A nanobody against a ubiquitin Mut7-C domain-containing protein

The surface covered by this nanobody combined strands, bearing aromatic and aliphatic side chains, with loops that offered exposed backbone, charged groups and a hydrophobic stretch near the C-terminus. The target was a ubiquitin Mut7-C domain-containing protein from Desulfobacterales, possibly just one domain of it. Nothing was measured experimentally; all structures and binding effects were computational predictions.

Target sequence: MTAMALQLTVKLYGTLDKWVPGYQHESGCVVHLQASSTVADLIGQLGIPPRSVGIVSVNGRMARKADLLPDRAVVKVFHPIFGG

Starting nanobody: QVQLVESGGGLVQAGASLRLSCAASGSISSGDINIMGWYRQAPGKQRELVAAIRLGDGYTNYADSVKGRFTISRDRAKNMVYLQMNSLKPEDTAVYYCNFVGFSRGELHESWGQGTQVTVSS

Predicted complex (target, then binder):
């Protein structure tokens, strides 16, 4: 039995779209993950190297890599333009 | 919210230069993370990043296709961002959109300008 999947809308900022072929800036991309998936799980599924990820926002709030993703979240992933 | 006003677009010949400006106004805190930048969308293509700059310290990021030809800069006092576009090519023809992204108290605030047309003829 397949667990209930999460459906997420992902928008990429900076040059991150280069890692996600077919990405469309206006709509983003839709990603499906297993229930109880984290921000880190999403980044891994997208194929974006962790070093290329700066700030992540989930439903408009900054999130950590270990944070669980709510179903139907809008996730925005930013290049580390800040250098850190 | 932040409002953005672009200017400086136009029609030029290949090899020419243009300078785009974007003025940000509204609720901008110098203590927050504030990033301004330029995206472009050519007919039939997806909107793509051209250049971005962090207003606080001027850290920059560029698309590979414009490195060496375009320069982004900012005026911190005026919350202005400029894109100097040199050695323009017909492939640079697009609507150029200014973008603002700010993070305040853990919340994201994003704004887009209306766009300014840049047309480069051969």
């Amino acid at each position: 039995m397949t667990a209930m999947a999460l459906q997420l809308t992902v928008k990429l900022y900076g040059t991150l779209d280069k890692w996600v072929p077919g990405y469309q800036h206006e709509s983003g991309c839709v990603v499906h993950l297993q229930a109880s998936s984290t921000v880190a799980d999403l980044i891994g599924q997208l194929g974006i190297p962790p070093r290329s990820v700066g700030i992540v926002s989930v439903n408009g709030r900054m999130a950590r890599k270990a944070d669980l993703l709510p179903d139907r979240a809008v996730v925005k992933v930013f290049h580390p333009i800040f250098g850190g | 919210q932040v409002q953005l006003v672009e200017s400086g677009g136009g029609l030029v010949q290949a090899g020419a230069s243009l300078r785009l400006s974007c003025a940000a106004s509204g609720s901008i805190s110098s203590g927050d993370i504030n990033i301004m930048g330029w995206y472009r969308q050519a007919p039939g293509k997806q909107r793509e990043l051209v250049a971005a700059i962090r207003l606080g310290d001027g850290y920059t990021n560029y698309a590979d296709s414009v490195k060496g030809r375009f320069t982004i800069s900012r005026d911190r006092a005026k919350n202005m961002v400029y894109l100097q576009m040199n050695s323009l090519k017909p492939e640079d023809t697009a609507v150029y959109y200014c973008n603002f992204v700010g993070f305040s108290r853990g919340e994201l605030h994003e704004s887009w300008g209306q766009g300014t047309q840049v047309t480069v003829s051969s």

Numbering ran sequentially along each chain, without an antibody scheme. The nanobody began with its CDR3 loop across the target's Tyr13, Ile55, Gly60 to Met62, Lys76 and Phe78. CDR1 met target Phe82, CDR2 met Ile81, and the framework lay against Gly14, Gln24 and His25. Each design added swaps to the running best, initially this nanobody, and was compared with it.

Design 1. Y59E, in CDR2, left the modelled interaction about as strong as before. Tyr59 had rested against target Ile81, whereas glutamate found no lasting partner, suggesting that this hydrophobic contact contributed little. The swap was not kept.

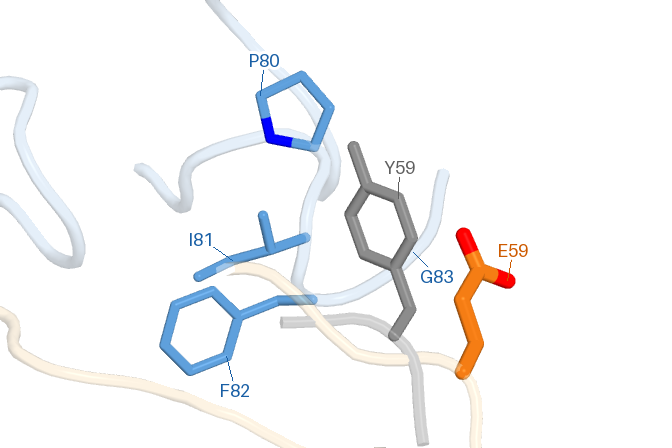
Y59E near target Ile81 and Phe82, with the old side chain gray, the new one orange and target residues blue. The close-ups each come from a single predicted structure, whose polar contacts are dashed; the text counts only contacts that most of the models share.

Design 2. I33A, R54Y and R105P together made a far poorer predicted binder. The original residues, one in each CDR, had only grazed the target: Ile33 at Ile55 and Phe82, Arg54 at Ile81 to Gly83, and Arg105 at Arg61. The variant could not be placed reliably, and such light contacts did not explain the loss.

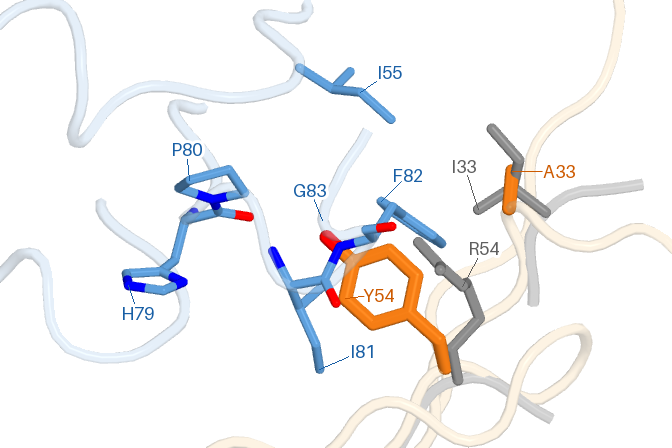
R54Y and I33A, laid onto the earlier pose, near target Ile55, Ile81 and Phe82.

Design 3. With I35F, G106E and E107D, the modelled interaction got weaker. Ile35 had touched target Phe82, Gly106 had made a backbone hydrogen bond with Met62, and Glu107 a salt bridge with Arg61. Added bulk or a shorter acid might have disturbed these contacts, but the new pose was too uncertain to tell.

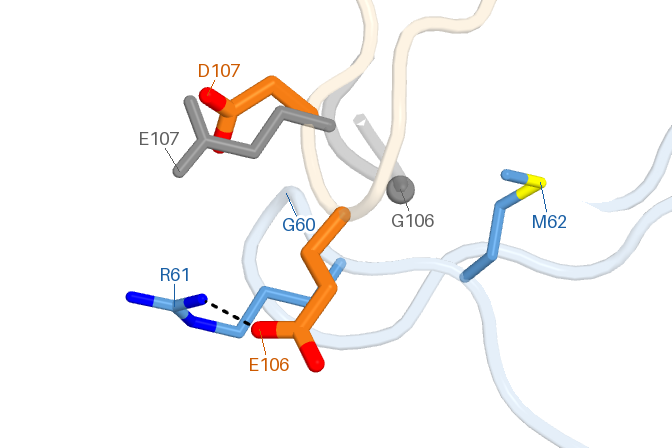
G106E and E107D beside target Gly60, Arg61 and Met62.

Design 4. The combination of I35G, Y59F and F103Y was predicted to bind much more weakly. Glycine removed the side chain facing target Phe82, position 59 lost a hydroxyl near Ile81, and position 103 gained one where phenylalanine had lain on Ile55, Met62 and Phe78. No dependable pose emerged, and no single swap could be blamed.

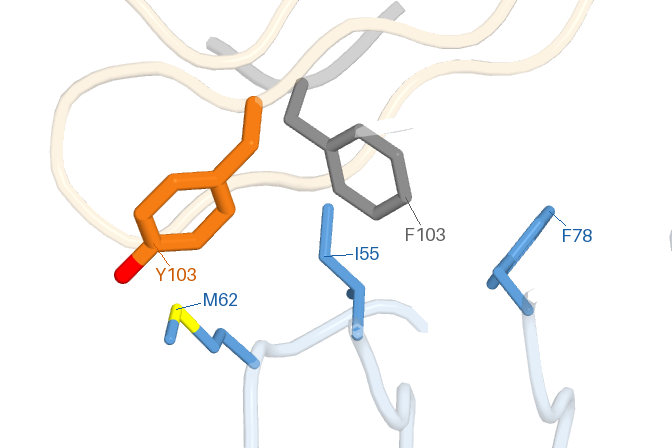
F103Y with target Ile55, Met62 and Phe78.

Design 5. I35V, in CDR1, gave a better predicted binder and became the running best. Valine kept the contact with target Phe82 despite having one carbon fewer, and framework Gln46 gained a hydrogen bond to the backbone of target His25. The smaller branched side chain perhaps let the nanobody settle more comfortably.

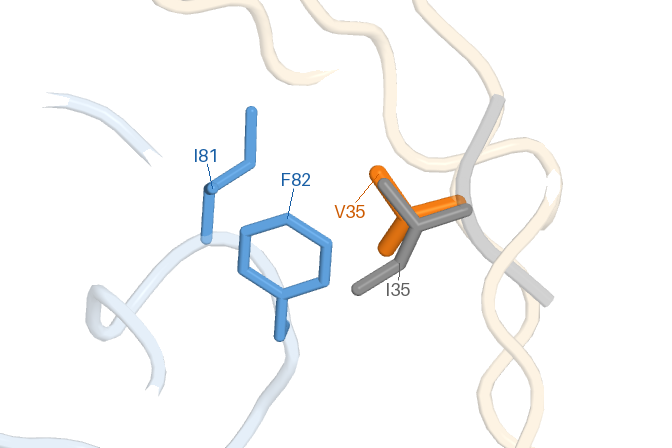
I35V beside target Ile81 and Phe82.

Design 6. V101I, in CDR3, strengthened the modelled interaction and was carried forward. Valine had touched target Phe78 and Phe82; isoleucine reached Tyr13 as well. The extra carbon probably filled space among the three rings while preserving the branch next to the backbone.

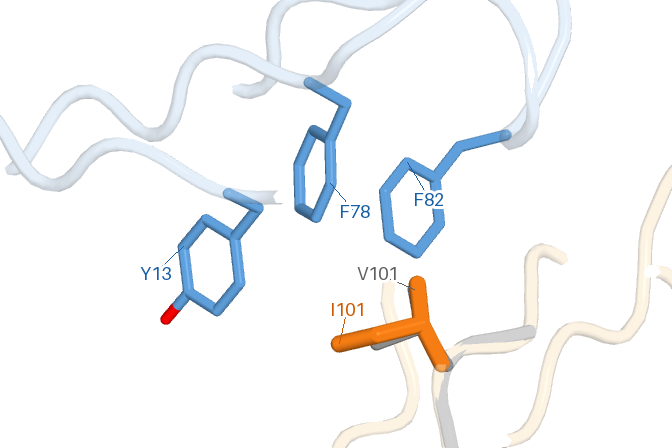
V101I among target Tyr13, Phe78 and Phe82.

Design 7. After I33L, R54F and F103L, predicted binding was far weaker. Ile33 had only brushed target Phe82 and Gly83, but Arg54 had hydrogen-bonded to the backbone of Ile81, which a phenylalanine side chain cannot do. Leucine also removed the binder's ring from target Ile55, Met62 and Phe78. Either loss could have mattered, though the model gave no trustworthy pose.

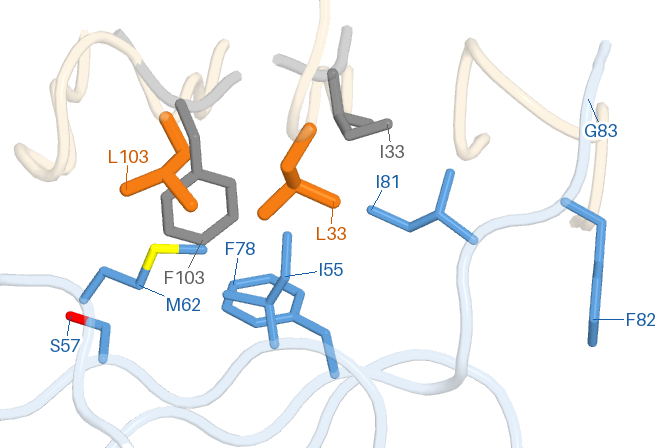
F103L and I33L near target Ile55, Met62, Phe78 and Phe82.

Design 8. G106W, in CDR3, produced a much poorer predicted binder. The backbone hydrogen bond with target Met62 survived, and the binder's Gln46 gained one to the backbone of target Tyr23, so the contacts did not explain the drop. Tryptophan may have been too bulky for this part of the loop.

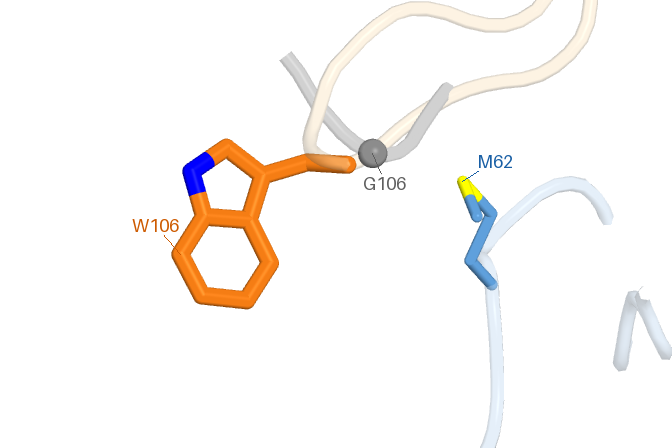
G106W next to target Met62.

Design 9. R54F, F103L and R105Y weakened the modelled interaction greatly, and the binder's placement became uncertain. Arg105 had scarcely met target Arg61. As in design 7, the side chain bonding to target Ile81 and the ring lying on Ile55, Met62 and Phe78 were both removed, which cast suspicion on the shared swaps without separating them.

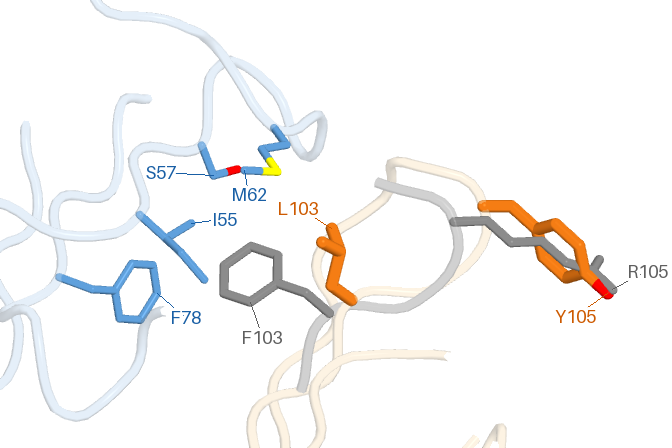
F103L and R105Y with target Ile55, Met62 and Phe78.

Design 10. The I101L variant was predicted to bind far more weakly. Isoleucine had fitted among target Tyr13, Phe78 and Phe82, whereas its isomer yielded no reliable pose. Leucine branches one carbon farther from the backbone, so shape apparently mattered beyond size and hydrophobicity.

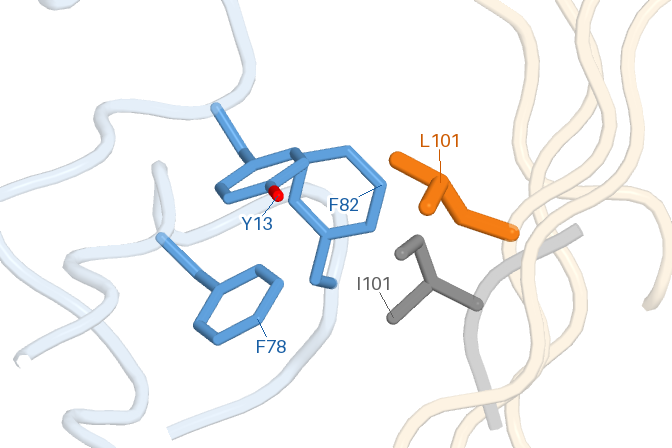
I101L with target Tyr13, Phe78 and Phe82.

Design 11. V35M, F103V and L108D made a far poorer predicted binder, with a different pose. Met35 reached beyond target Phe82 to Ile55 and Phe78, while Val103 left Ile55 and Met62, touching Lys76 and Phe78. Asp108 bonded to target Tyr13 and formed a salt bridge with Lys76, but lost leucine's Phe78 contact and backbone bond with Gly60. The new polar pairs seemingly could not replace the original fit.

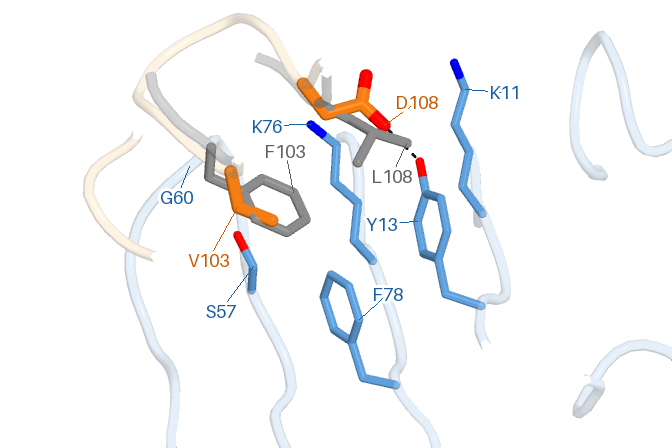
L108D and F103V near target Tyr13, Gly60, Lys76 and Phe78, with the old binder laid onto the new pose.

Design 12. With N61Q, S104R and G106S, the nanobody was predicted to bind more tightly, and all three swaps were kept. In CDR2, Asn61 had touched target Ile81; the longer Gln61 hydrogen-bonded to Thr15 and His79 instead. Ser106 kept the backbone bond with target Met62 and now also nestled against it, while position 104 still had no steady partner. Elsewhere, the binder's Tyr39 and Arg54 gained packing against target His25 and Ile81, respectively. The credit could not be divided.

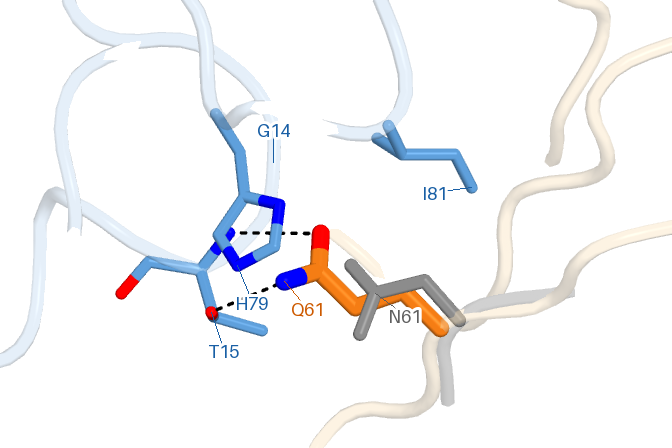
N61Q with target Thr15, His79 and Ile81.

Design 13. Three CDR2 swaps, I53T, R54S and Y59W, left the modelled interaction much weaker. Thr53 still grazed target Ile81 and Trp59 still leaned on it, but the short Ser54 lost arginine's hydrogen bonds to the backbone of Pro80 and Ile81. That was a plausible cause, although the binder's Ile33 also shifted from target Phe82 to Ile55.

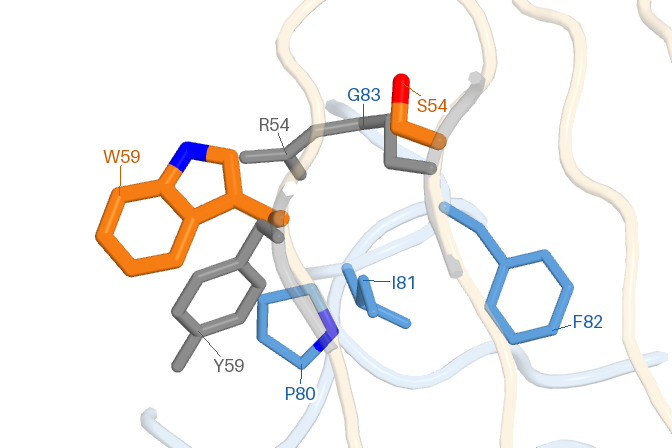
R54S and Y59W beside target Pro80, Ile81 and Phe82.

Design 14. S29D, G102S and E107R gave a better predicted binder, the new running best. Positions 29 and 102 made no lasting target contact before or after. Glu107 had by now only skimmed target Gly60 and Arg61, and Arg107 lay against Arg61 despite their like charges. The binder's Tyr39 and Gln46 lost their contacts with target His25, and Gln61 its packing on Thr15. Arginines can stack, but the contacts did not clearly account for the gain.

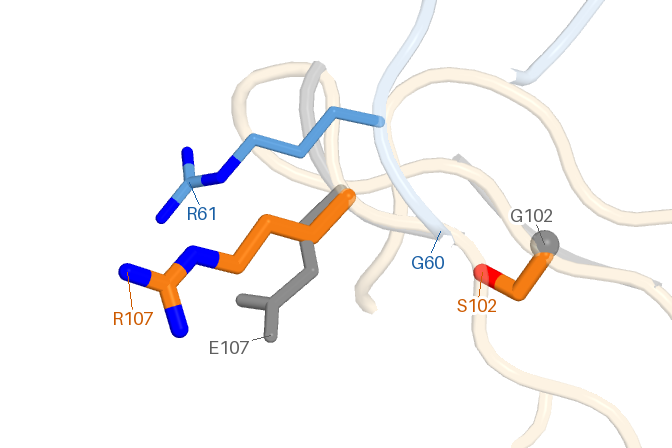
E107R and G102S near target Gly60 and Arg61.

Design 15. Predicted binding became far weaker with Y59L, F103W and S106V. Leu59 still met target Ile81, and Val106 still met Met62. Trp103 kept phenylalanine's partners and added target Ser57 and a hydrogen bond to the backbone of Phe82, while the binder's Arg47 gained a salt bridge with target Glu26. These richer contacts did not explain the result; crowding in CDR3 was one possibility.

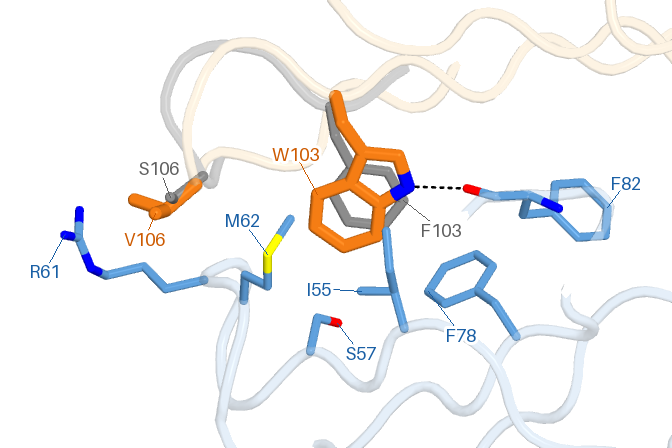
F103W and S106V with target Ile55, Ser57, Met62, Phe78 and Phe82.

Design 16. I33V, in CDR1, made no appreciable difference to the modelled interaction and was not retained. Both side chains touched target Phe82, so isoleucine's extra carbon appeared dispensable.

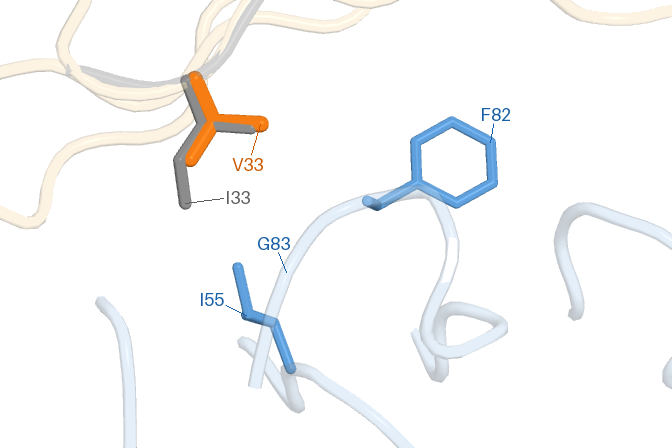
I33V near target Ile55, Phe82 and Gly83.

Design 17. I101F was a much poorer predicted binder. Phenylalanine touched the same target rings as isoleucine, Tyr13, Phe78 and Phe82, but the binder's Ser106 no longer lay against target Met62. A larger side chain without the branch next to the backbone may have displaced CDR3.

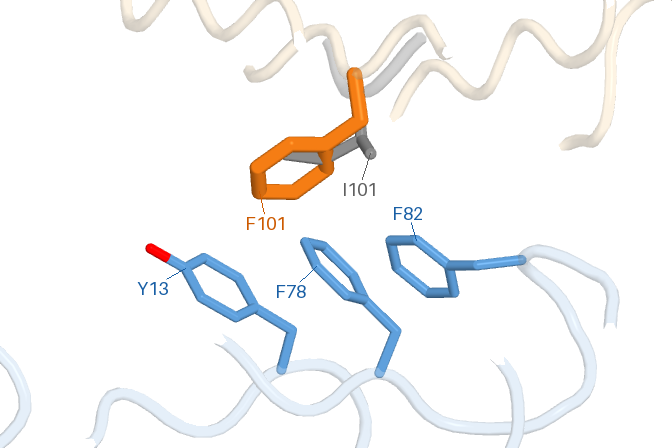
I101F among target Tyr13, Phe78 and Phe82.

Design 18. With I53F, T60D and F103Y, the modelled interaction got far weaker. Phe53 lost isoleucine's faint contact with target Ile81, Asp60 kept threonine's, and Tyr103 still covered Ile55, Met62 and Phe78. Framework Gln41 lost a hydrogen bond to target Glu26. A hydroxyl on a hydrophobic patch could have been costly, but these modest changes left the cause open.

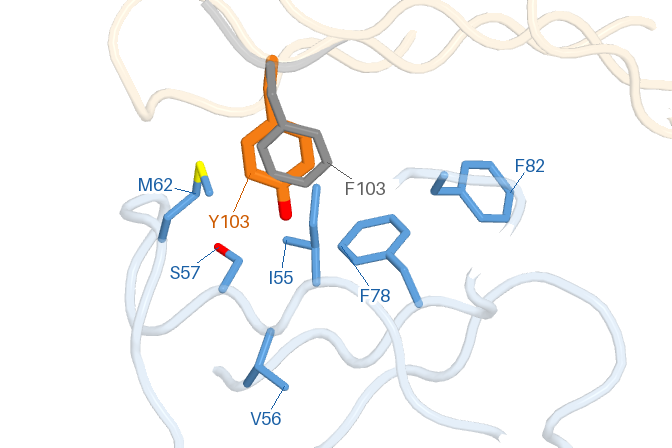
F103Y near target Ile55, Met62 and Phe78.

The best overall was design 14, carrying S29D, I35V, N61Q, V101I, G102S, S104R, G106S and E107R. It was predicted to bind far more tightly than the starting nanobody, with a confidently modelled interface.

Final nanobody: QVQLVESGGGLVQAGASLRLSCAASGSIDSGDINVMGWYRQAPGKQRELVAAIRLGDGYTQYADSVKGRFTISRDRAKNMVYLQMNSLKPEDTAVYYCNFISFRRSRLHESWGQGTQVTVSS

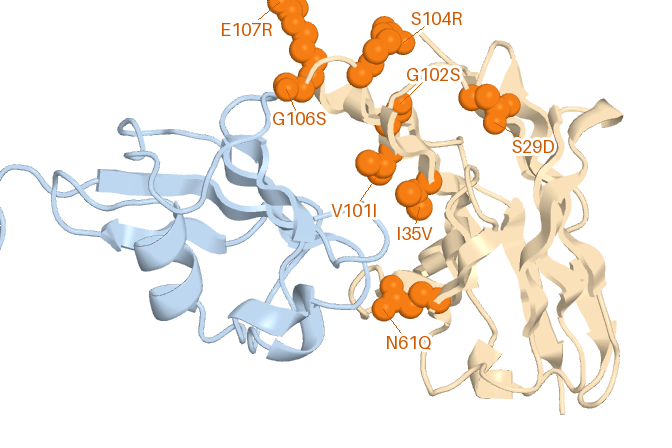
The whole final complex, with the target pale blue, the binder pale orange and side chains that differ from the start as orange spheres.

Against this target, the predictions favored closely fitted hydrophobic side chains: isoleucine at binder position 101 among target Tyr13, Phe78 and Phe82, and valine at 35 and isoleucine or valine at 33 against Phe82. The binder's Phe103 covered target Ile55, Met62 and Phe78, and its Leu108 covered Lys76 and Phe78. Every design replacing either fared much worse, although always with other swaps present.

Around this core, the favored design paired the backbone of a small residue at 106 with target Met62, and that of 108 with Gly60. Long polar binder side chains supplied further bonds: Arg54 to the backbone of target Ile81, Gln61 to Thr15 and His79, and Glu110 to Tyr13 and Lys76. Neither tyrosine at 59 nor an acid at 107 appeared necessary. The predictions argued most clearly against leucine or phenylalanine at 101 and tryptophan at 106, and against assuming that extra contacts meant a better fit.